# An antibody Fv against an ArsR-type helix-turn-helix protein

The target is an HTH arsR-type domain-containing protein from unclassified Chloroflexota, possibly one domain of it: MSTDEVIERYRAHADICKVLTDPKRLMVLDALRGGERSVGELAAALGIMLPNASQHLAVLRSAGLVDGRRVGTSVLYRLAEPGIVEACDIIHAIVERRLEARPPIPVASAAAPADPVTTAISEVTAS

The starting Fv, with its heavy chain (HC) and light chain (LC) each numbered sequentially: VH: EVQLQQSGAELVRPGALVKLSCKASGFTYTKVYIHWVKQRPEQGLEWIGWINRLHGMTIYDPRFRGKASITADTSSNTAYLQLSSLTSEDAAVYYCATGHPYRASLMAYWGQGTTLTVSA VL: DIQMTQSPSSLFASLGGKVTITCKASQDIRSYLAWFQHKPGKGPRLLIHYASKLQPGIPSRFSGSGSGRDYSFSISNLEPEDIATYYCLQYFNGFTFGGGTKLEIK

The two are predicted to dock like this:
């Protein structure tokens, strides 16, 4: 294998990694783990506008990471390469290990953001 | 080590609603998928759906749309399965399951199961 | 979408013997297949993932193979504790269990 062929293999690898540098695109991949979703479902779930979700899907499709298929008037998207989310899981585990190693957040700070919904639910259920 | 503790057996009337729980422990507040699986003796295991606890997105098998609702409470590390309009076909053992951090989609850890009985 | 056909639905075998269970997918699942053991009163136990990768702590007498649409699971040197129902699961796109195989030892 020539040096140029080796570099081209690494360029292809780097191109996939470049696609993974957007948090919303990572969330799109994550949302597709369990099955197919429409662009509308993805946009709603991620709290983004439909054109933005479509752009993310277009980038992912161009990179070969998702496929779309037409069902009636909708396009359903799915992972073309489920292995990509396994790679992301390894990276996520590294991130989580780093967060666990950080000093604890001061008690006052952690107490102050107590979930208002959980507090309200507790008050209702206590009666 | 990851543990999933499910709520106790339920006896309910047809047409009623029930909410089953699954509390996860043994890992930090991280991205965790909680699956729900139905088991009837003659039909085997059926995947109901799952929830990503981080952003709350759910996916259901088409057979359970309108029947099942999966939610999660991140503060208590608990996922819930709500079943509505109960019939005898809903009587089953229900399991929750979750994945390993490096293989989050893979059902590596399972709860003990919750028996649901539907009586007229 | 992806359907899993598992066979046989039940089988009888002798202690010390070998059994083989098959699963066929309706489309290429690229080895995204797991095998589970299920005993009454307990949650299922993951034995194998990615068609052939043994989970930690699972005895080597359990094995899996296959690719594409066709997958096999084998238990050699059968022991009484192997009495269970076994399921395949595809996780390539969504999640689909096979119909299960009830193993009885005579």
């Amino acid at each position: 294998m020539s040096t140029d062929e080796v570099i081209e293999r690494y360029r292809a690898h780097a191109d996939i990694c470049k696609v993974l540098t957007d948090p919303k695109r990572l969330m799109v991949l994550d949302a597709l783990r369990g099955g197919e979703r429409s662009v509308g479902e993805l946009a709603a779930a991620l709290g983004i506008m439909l054109p933005n979700a479509s752009q993310h899907l277009a980038v992912l499709r161009s990179a070969g990471l998702v496929d779309g298929r037409r069902v009636g008037t909708s396009v359903l998207y799915r992972l073309a390469e489920p292995g990509i989310v396994e790679a992301c899981d390894i990276i996520h585990a590294i991130v989580e290990r780093r967060l666990e190693a950080r000093p604890p957040i001061p008690v006052a700070s952690a107490a102050a953001p107590a979930d208002p919904v959980t507090t309200a639910i507790s008050e209702v259920t206590a009666s | 080590e990851v543990q999933l503790q499910q709520s106790g057996a339920e006896l309910v009337r047809p047409g009623a609603l029930v909410k089953l729980s699954c509390k996860a422990s043994g890992f930090t507040y991280t991205k965790v998928y909680i699956h729900w699986v139905k088991q009837r003796p003659e039909q085997g295991l059926e995947w109901i759906g799952w929830i990503n606890r981080l952003h709350g997105m759910t996916i259901y098998d088409p057979r359970f749309r309108g029947k099942a609702s999966i939610t999660a409470d991140t503060s208590s590390n608990t996922a819930y399965l709500q079943l509505s309009s109960l019939t005898s076909e809903d009587a089953a053992v229900y399991y929750c399951a979750t994945g390993h951090p490096y293989r989050a989609s893979l059902m590596a850890y399972w709860g003990q199961g919750t028996t649901l009985t539907v009586s007229a | 979408d992806i359907q899993m056909t598992q066979s046989p639905s039940s089988l009888f075998a002798s202690l010390g013997g070998k059994v083989t269970i098959t699963c066929k997918a309706s489309q290429d699942i690229r080895s995204y297949l797991a095998w589970f053991q299920h005993k009454p009163g307990k949650g299922p136990r993951l034995l194998i993932h990615y068609a052939s990768k043994l989970q930690p702590g699972i005895p080597s007498r359990f094995s899996g193979s296959g690719s594409g649409r066709d997958y096999s699971f084998s238990i050699s040197n059968l022991e009484p504790e192997d009495i269970a129902t076994y399921y395949c699961l595809q996780y390539f796109n969504g999640f689909t269990f096979g119909g299960g195989t009830k193993l009885e030892i005579k």

Every structure and outcome described here comes from a model's prediction, and none from an experiment.

## The CDR loops of both chains

What happens if we swap R to D at HC position 103 and Y to D at LC position 32? The design is predicted to bind far more weakly, and the starting Fv remains the template, the best design so far. HC R103 only grazes target E86 and D89, while LC Y32 rests on target P82 and hydrogen bonds to the backbone of G83. The variant has no reliable pose. New negative charge near an acidic helix is a plausible cause, but we cannot separate the swaps.

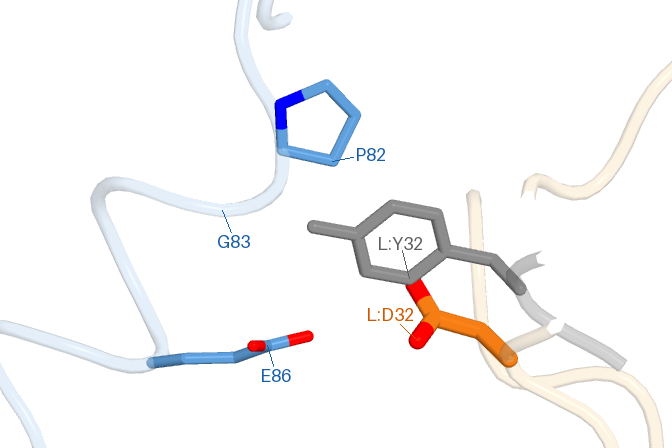
Y to D at LC position 32, with the old side chain gray, the new one orange, and target P82, G83 and E86 blue. Here and below, any dashes link polar atoms that lie close in one sampled model; the description keeps to bonds found in a majority of the models.

What about M to L at HC position 57, in CDR-H2? Predicted binding is about the same, so the template stays. Methionine lies against target A31, R37, A45 and L46, and leucine reaches all but L46. This patch seems to accept either hydrophobic side chain.

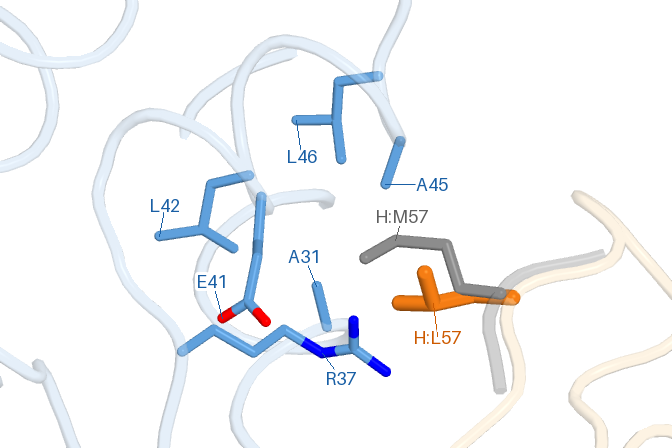
M to L at HC position 57, among target A31, R37, E41, L42, A45 and L46.

Suppose we combine Y to E at HC position 33 with R to K at HC position 103? The pair is predicted to bind far more weakly and is dropped. HC Y33, in CDR-H1, hydrogen bonds to target D30 and R33 and leans on R33. No trustworthy pose emerges for the variant. Lysine preserves the charge at HC 103, so losing the ring is the likelier cause, though this round cannot prove it.

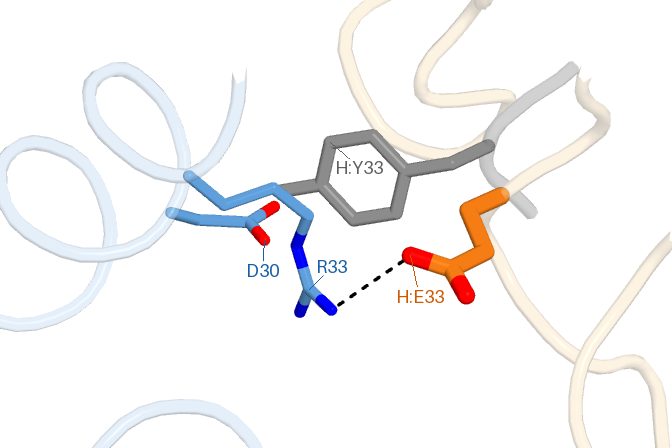
Y to E at HC position 33, beside target D30 and R33.

How does the LC take Y to E at position 32 together with F to L at position 92? Much weaker binding is predicted, and the template is unchanged. Both original rings, from CDR-L1 and CDR-L3, sit against target P82, and aromatic faces pair well with proline. Without them the model finds no dependable placement, and either swap could be responsible.

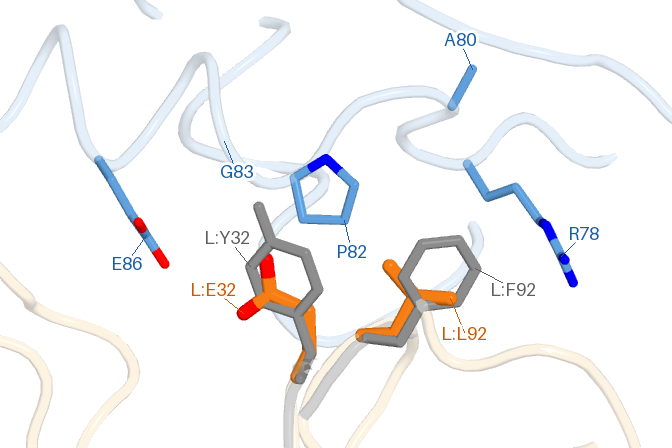
Y to E at LC position 32 and F to L at LC position 92, overlaid on the earlier pose near target R78, A80, P82, G83 and E86.

And R to Y at LC position 30, in CDR-L1? This variant is predicted to bind more weakly and is set aside. The arginine forms a salt bridge with target E81 and a hydrogen bond to the backbone of A80, whereas tyrosine makes no lasting contact. That acidic loop appears to suit a long, positive side chain.

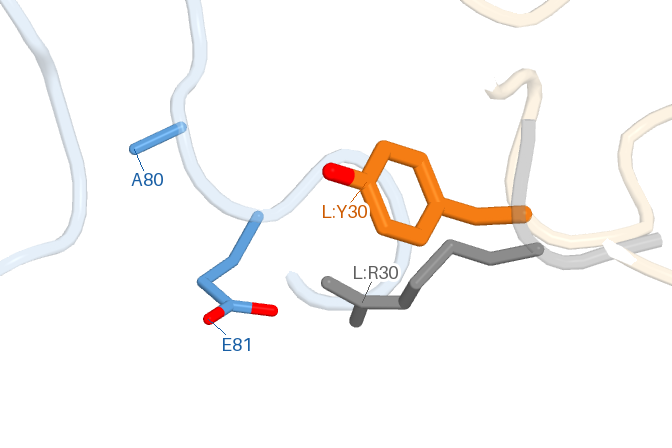
R to Y at LC position 30, near target A80 and E81.

## CDR-H1, CDR-H2 and CDR-H3

What does Y to D at HC position 33 do alone? The model predicts weaker binding, so the template holds. Aspartate forms a salt bridge with target R33, the pose shifts, and LC F92 comes to rest on target R78. But the ring's packing and the bonds to target D30 are gone. The salt bridge apparently cannot repay that loss, especially with acidic D30 so near.

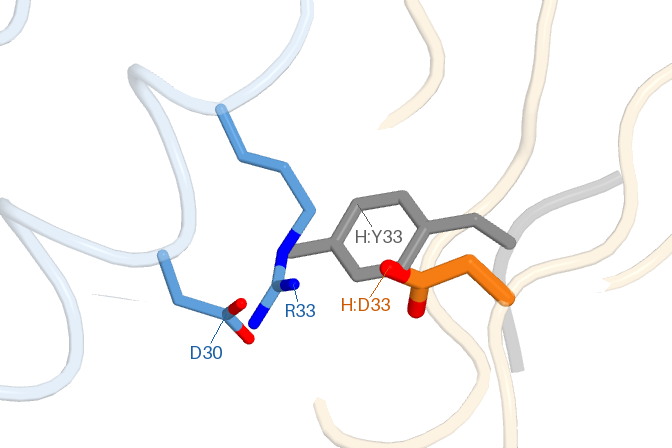
Y to D at HC position 33, next to target D30 and R33.

In CDR-H3, what follows from Y to R at HC position 102 and S to V at HC position 105? Together they are predicted to bind more weakly, and neither is kept. The tyrosine covers target I90 and A93, while arginine merely skims E86, D89 and I90. Valine touches target R33 but cannot hydrogen bond to it as serine does. Either loss could explain the result.

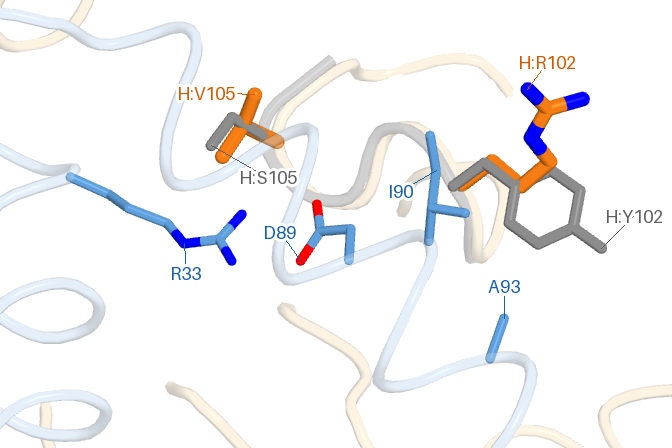
Y to R at HC position 102 and S to V at HC position 105, with target R33, D89, I90 and A93.

Now consider T to S at HC position 58 with Y to L at HC position 102: where does that leave us? Predicted binding hardly moves, and we keep the template. The backbone hydrogen bond from HC 58 to target R37 no longer holds steady, and leucine retains target I90 but not A93. Set beside the previous round, this hints that hydrophobic contact at HC 102 matters more than the ring itself.

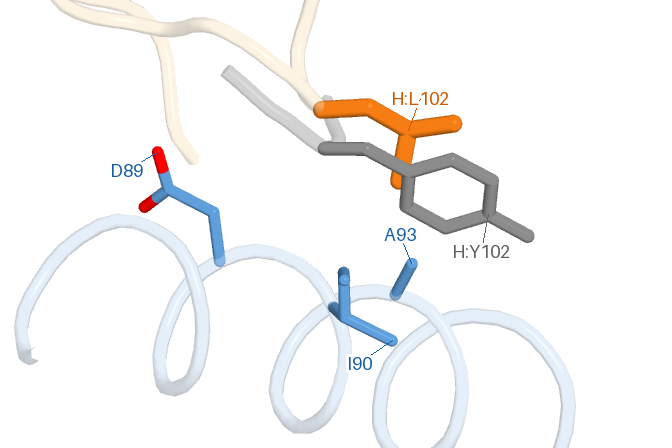
Y to L at HC position 102, by target D89, I90 and A93.

What comes of Y to F at HC position 33 paired with N to L at HC position 52? The design is predicted to bind more tightly and becomes the template. Phenylalanine gives up tyrosine's hydrogen bonds and packs against target D30 and R33. HC 52 only brushes D30, before and after. The pose shifts, and LC N93 gains a hydrogen bond to the backbone of target E36. A plain ring may settle better here, though the credit belongs to the pair.

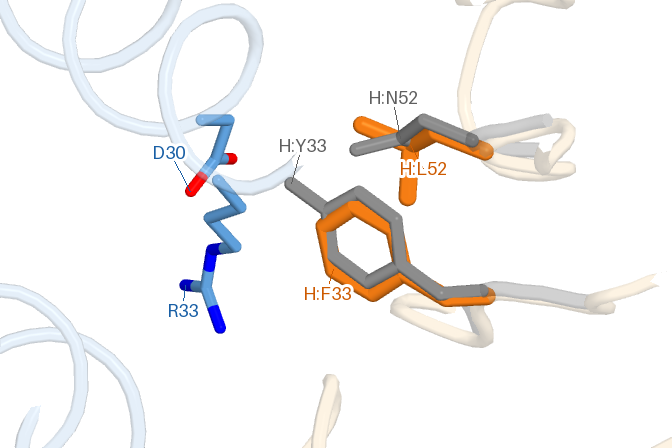
Y to F at HC position 33 and N to L at HC position 52, near target D30 and R33, with the old binder overlaid on the new pose.

From there, how do F to L at HC position 33 and L to V at HC position 54 fare? Predicted binding is weaker, so both are discarded. HC L33 keeps target R33 but loses D30, which HC L52 now touches. HC 54 has no stable contact in either form, which points toward the missing ring without isolating it.

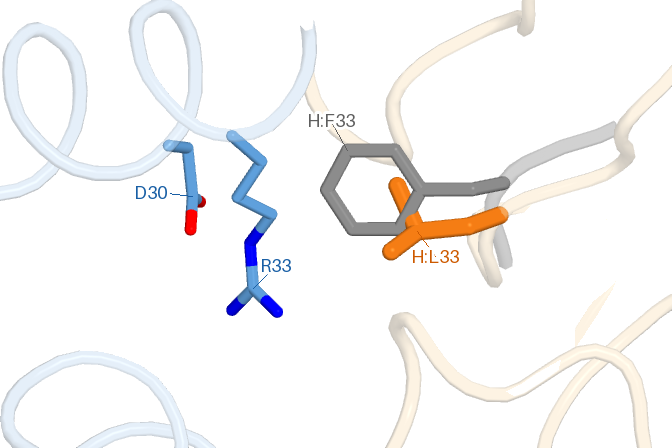
F to L at HC position 33, facing target D30 and R33.

What if we swap I to N at HC position 59, in CDR-H2? It is predicted to bind more tightly, giving a new template. Isoleucine lies against target A31, G34 and R37. Asparagine keeps G34 and R37 and hydrogen bonds to the backbone of A31. Elsewhere, LC F95 gains contact with target G34, and LC N93 loses its bond to E36. The amide probably satisfies exposed backbone where the target's helix ends, which isoleucine cannot do.

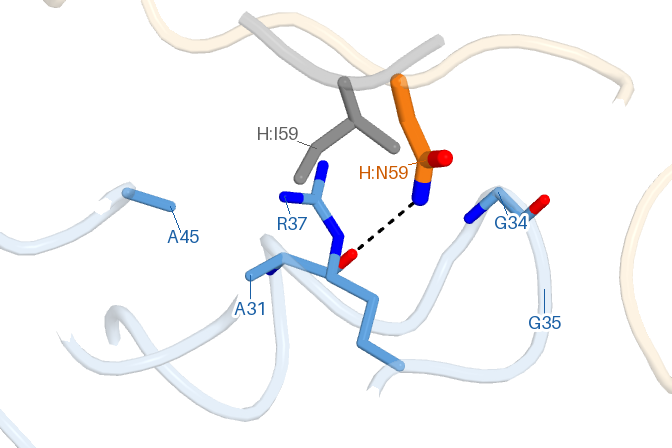
I to N at HC position 59, with target A31, G34, G35, R37 and A45.

## Where CDR-L3 meets the HC loops

How about A to L at HC position 104 along with F to L at LC position 92? This combination is predicted to bind more weakly and goes no further. HC L104 keeps the backbone hydrogen bond to target D89 and adds packing there, while LC L92 holds target P82 but loses R78. HC W50 and N59 trade their packing on target G34 for bonds to the backbone of R33, and HC K31 loses its salt bridge with D89. With gains and losses mixed, the contacts identify no single cause.

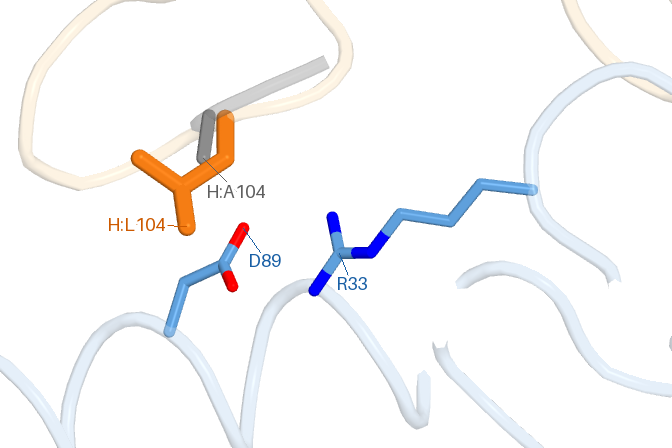
A to L at HC position 104, near target R33 and D89.

What happens with F to Y at HC position 33, keeping HC L52 and N59? The design is predicted to bind far more weakly, so phenylalanine stays. Tyrosine hydrogen bonds to target R33 and the backbone of D30, and HC Y29 and T30 gain contacts with E96. However, HC W50 leaves target D30, HC N59 loses its bond to A31, and HC R65 loses a salt bridge with E41. Here the hydroxyl is the only difference, and it seems to win its bonds at the neighbors' expense.

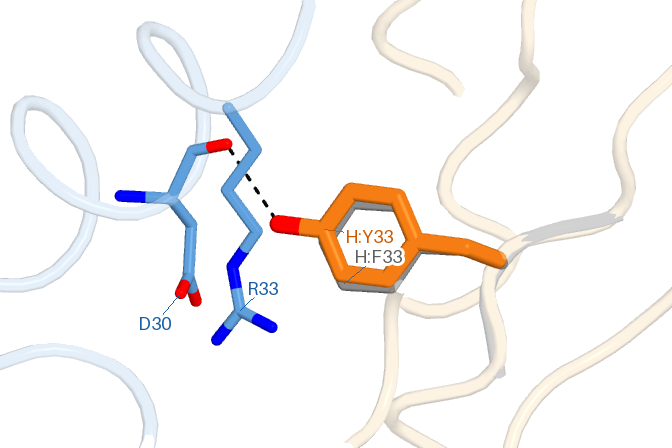
F to Y at HC position 33, beside target D30 and R33, with the old binder overlaid on the new pose.

And if we swap F to P at LC position 92? Tighter binding is predicted, and this becomes the template. Phenylalanine touches target R78 and P82. Proline keeps P82, and its backbone hydrogen bonds to that of target G34. HC Y29 and T30 engage target E96, and HC W50 bonds to the backbone of R33, although some packing on G34 and R78 is lost. Proline may hold CDR-L3 in a shape suited to the target's loop, which leucine would not enforce.

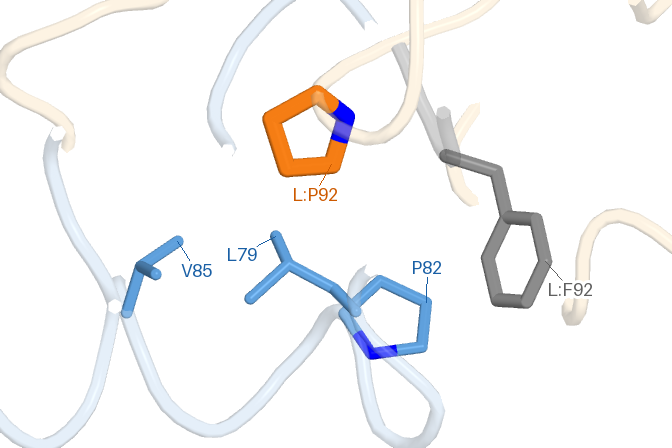
F to P at LC position 92, near target L79, P82 and V85, with the old binder overlaid on the new pose.

What do T to Y at HC position 30 and F to G at LC position 95 bring? The variant is predicted to bind more weakly and is not adopted. Threonine hydrogen bonds to target E96 through side chain and backbone, whereas tyrosine only rests against it. LC F95 covers target R33 and G34, while glycine scarcely reaches G34. New contacts from HC Y29 and K31 to target A93 and H92 apparently do not compensate, and either swap may be costly.

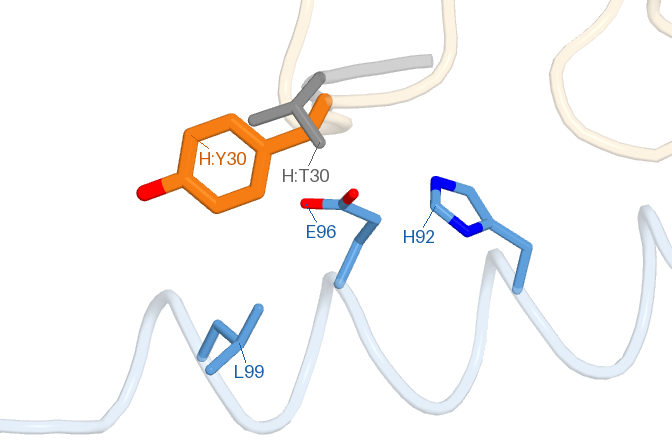
T to Y at HC position 30, with target H92, E96 and L99.

In this template, what does F to D at HC position 33 do? It is predicted to bind far more weakly, and the template stands. The ring's packing on target D30 and R33 vanishes, and aspartate finds no steady partner. The pose shifts, HC T30 moves from target E96 to E100, and HC K31 loses its salt bridge with D30. As before, a short acid seems a poor substitute for the ring.

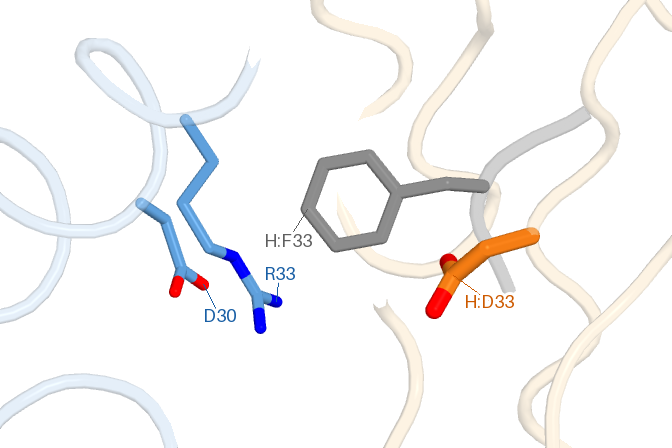
F to D at HC position 33, by target D30 and R33.

What about G to S at LC position 94, in CDR-L3? Predicted binding is essentially unchanged, so glycine remains. Glycine only grazes target G34 and G35, and serine grazes G34. LC N93 loses a hydrogen bond to the backbone of target L79, with little apparent cost.

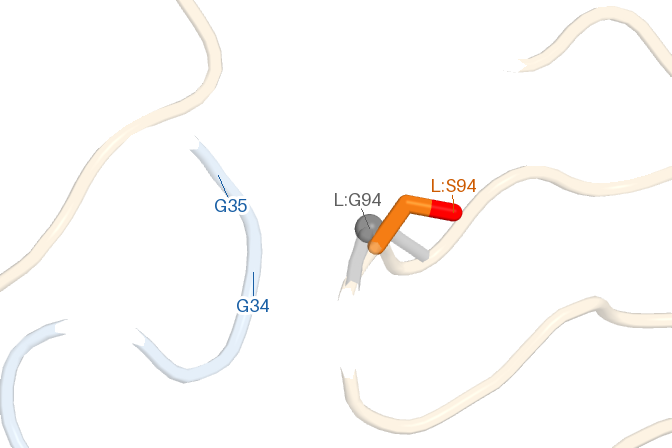
G to S at LC position 94, near target G34 and G35.

## The whole interface

The best design carries Y to F at HC position 33, N to L at HC position 52, I to N at HC position 59 and F to P at LC position 92. Its interface is modelled with confidence, and it is predicted to bind far more tightly than the starting Fv.

Its sequence: VH: EVQLQQSGAELVRPGALVKLSCKASGFTYTKVFIHWVKQRPEQGLEWIGWILRLHGMTNYDPRFRGKASITADTSSNTAYLQLSSLTSEDAAVYYCATGHPYRASLMAYWGQGTTLTVSA VL: DIQMTQSPSSLFASLGGKVTITCKASQDIRSYLAWFQHKPGKGPRLLIHYASKLQPGIPSRFSGSGSGRDYSFSISNLEPEDIATYYCLQYPNGFTFGGGTKLEIK

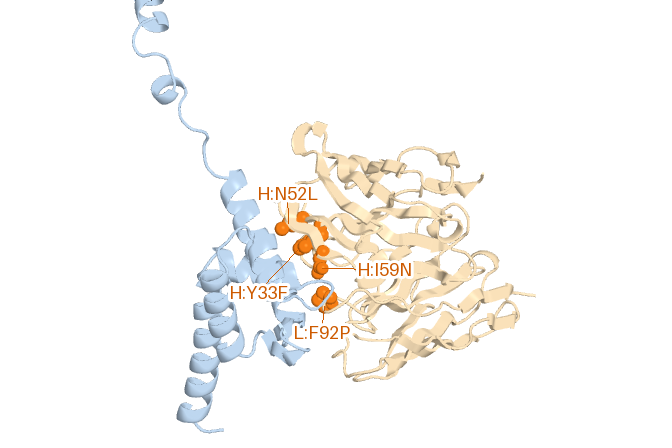
The final complex, with the target pale blue, the binder pale orange and the side chains that differ from the start as orange spheres.

So what does this target want? Around target D30 and R33, the predictions favor phenylalanine at HC 33, alongside leucine at HC 52. Along target A31 to G35, they favor partners for the exposed backbone, supplied by asparagine at HC 59 and by proline at LC 92, which also meets target P82. At target A80 and E81, they favor arginine at LC 30.

Less firmly, because these positions change only in paired swaps, the predictions favor rings at LC 32 and 95, small hydroxyl-bearing residues at HC 30 and 105 for target E96 and R33, and a hydrophobic residue at HC 102 for target I90. HC 57 tolerates leucine, and LC 94 tolerates serine.

They argue against acids at HC 33, against tyrosine there once HC L52 and N59 are in place, and, more tentatively, against acids at LC 32. A new salt bridge or hydrogen bond is not favored when it costs the surrounding fit.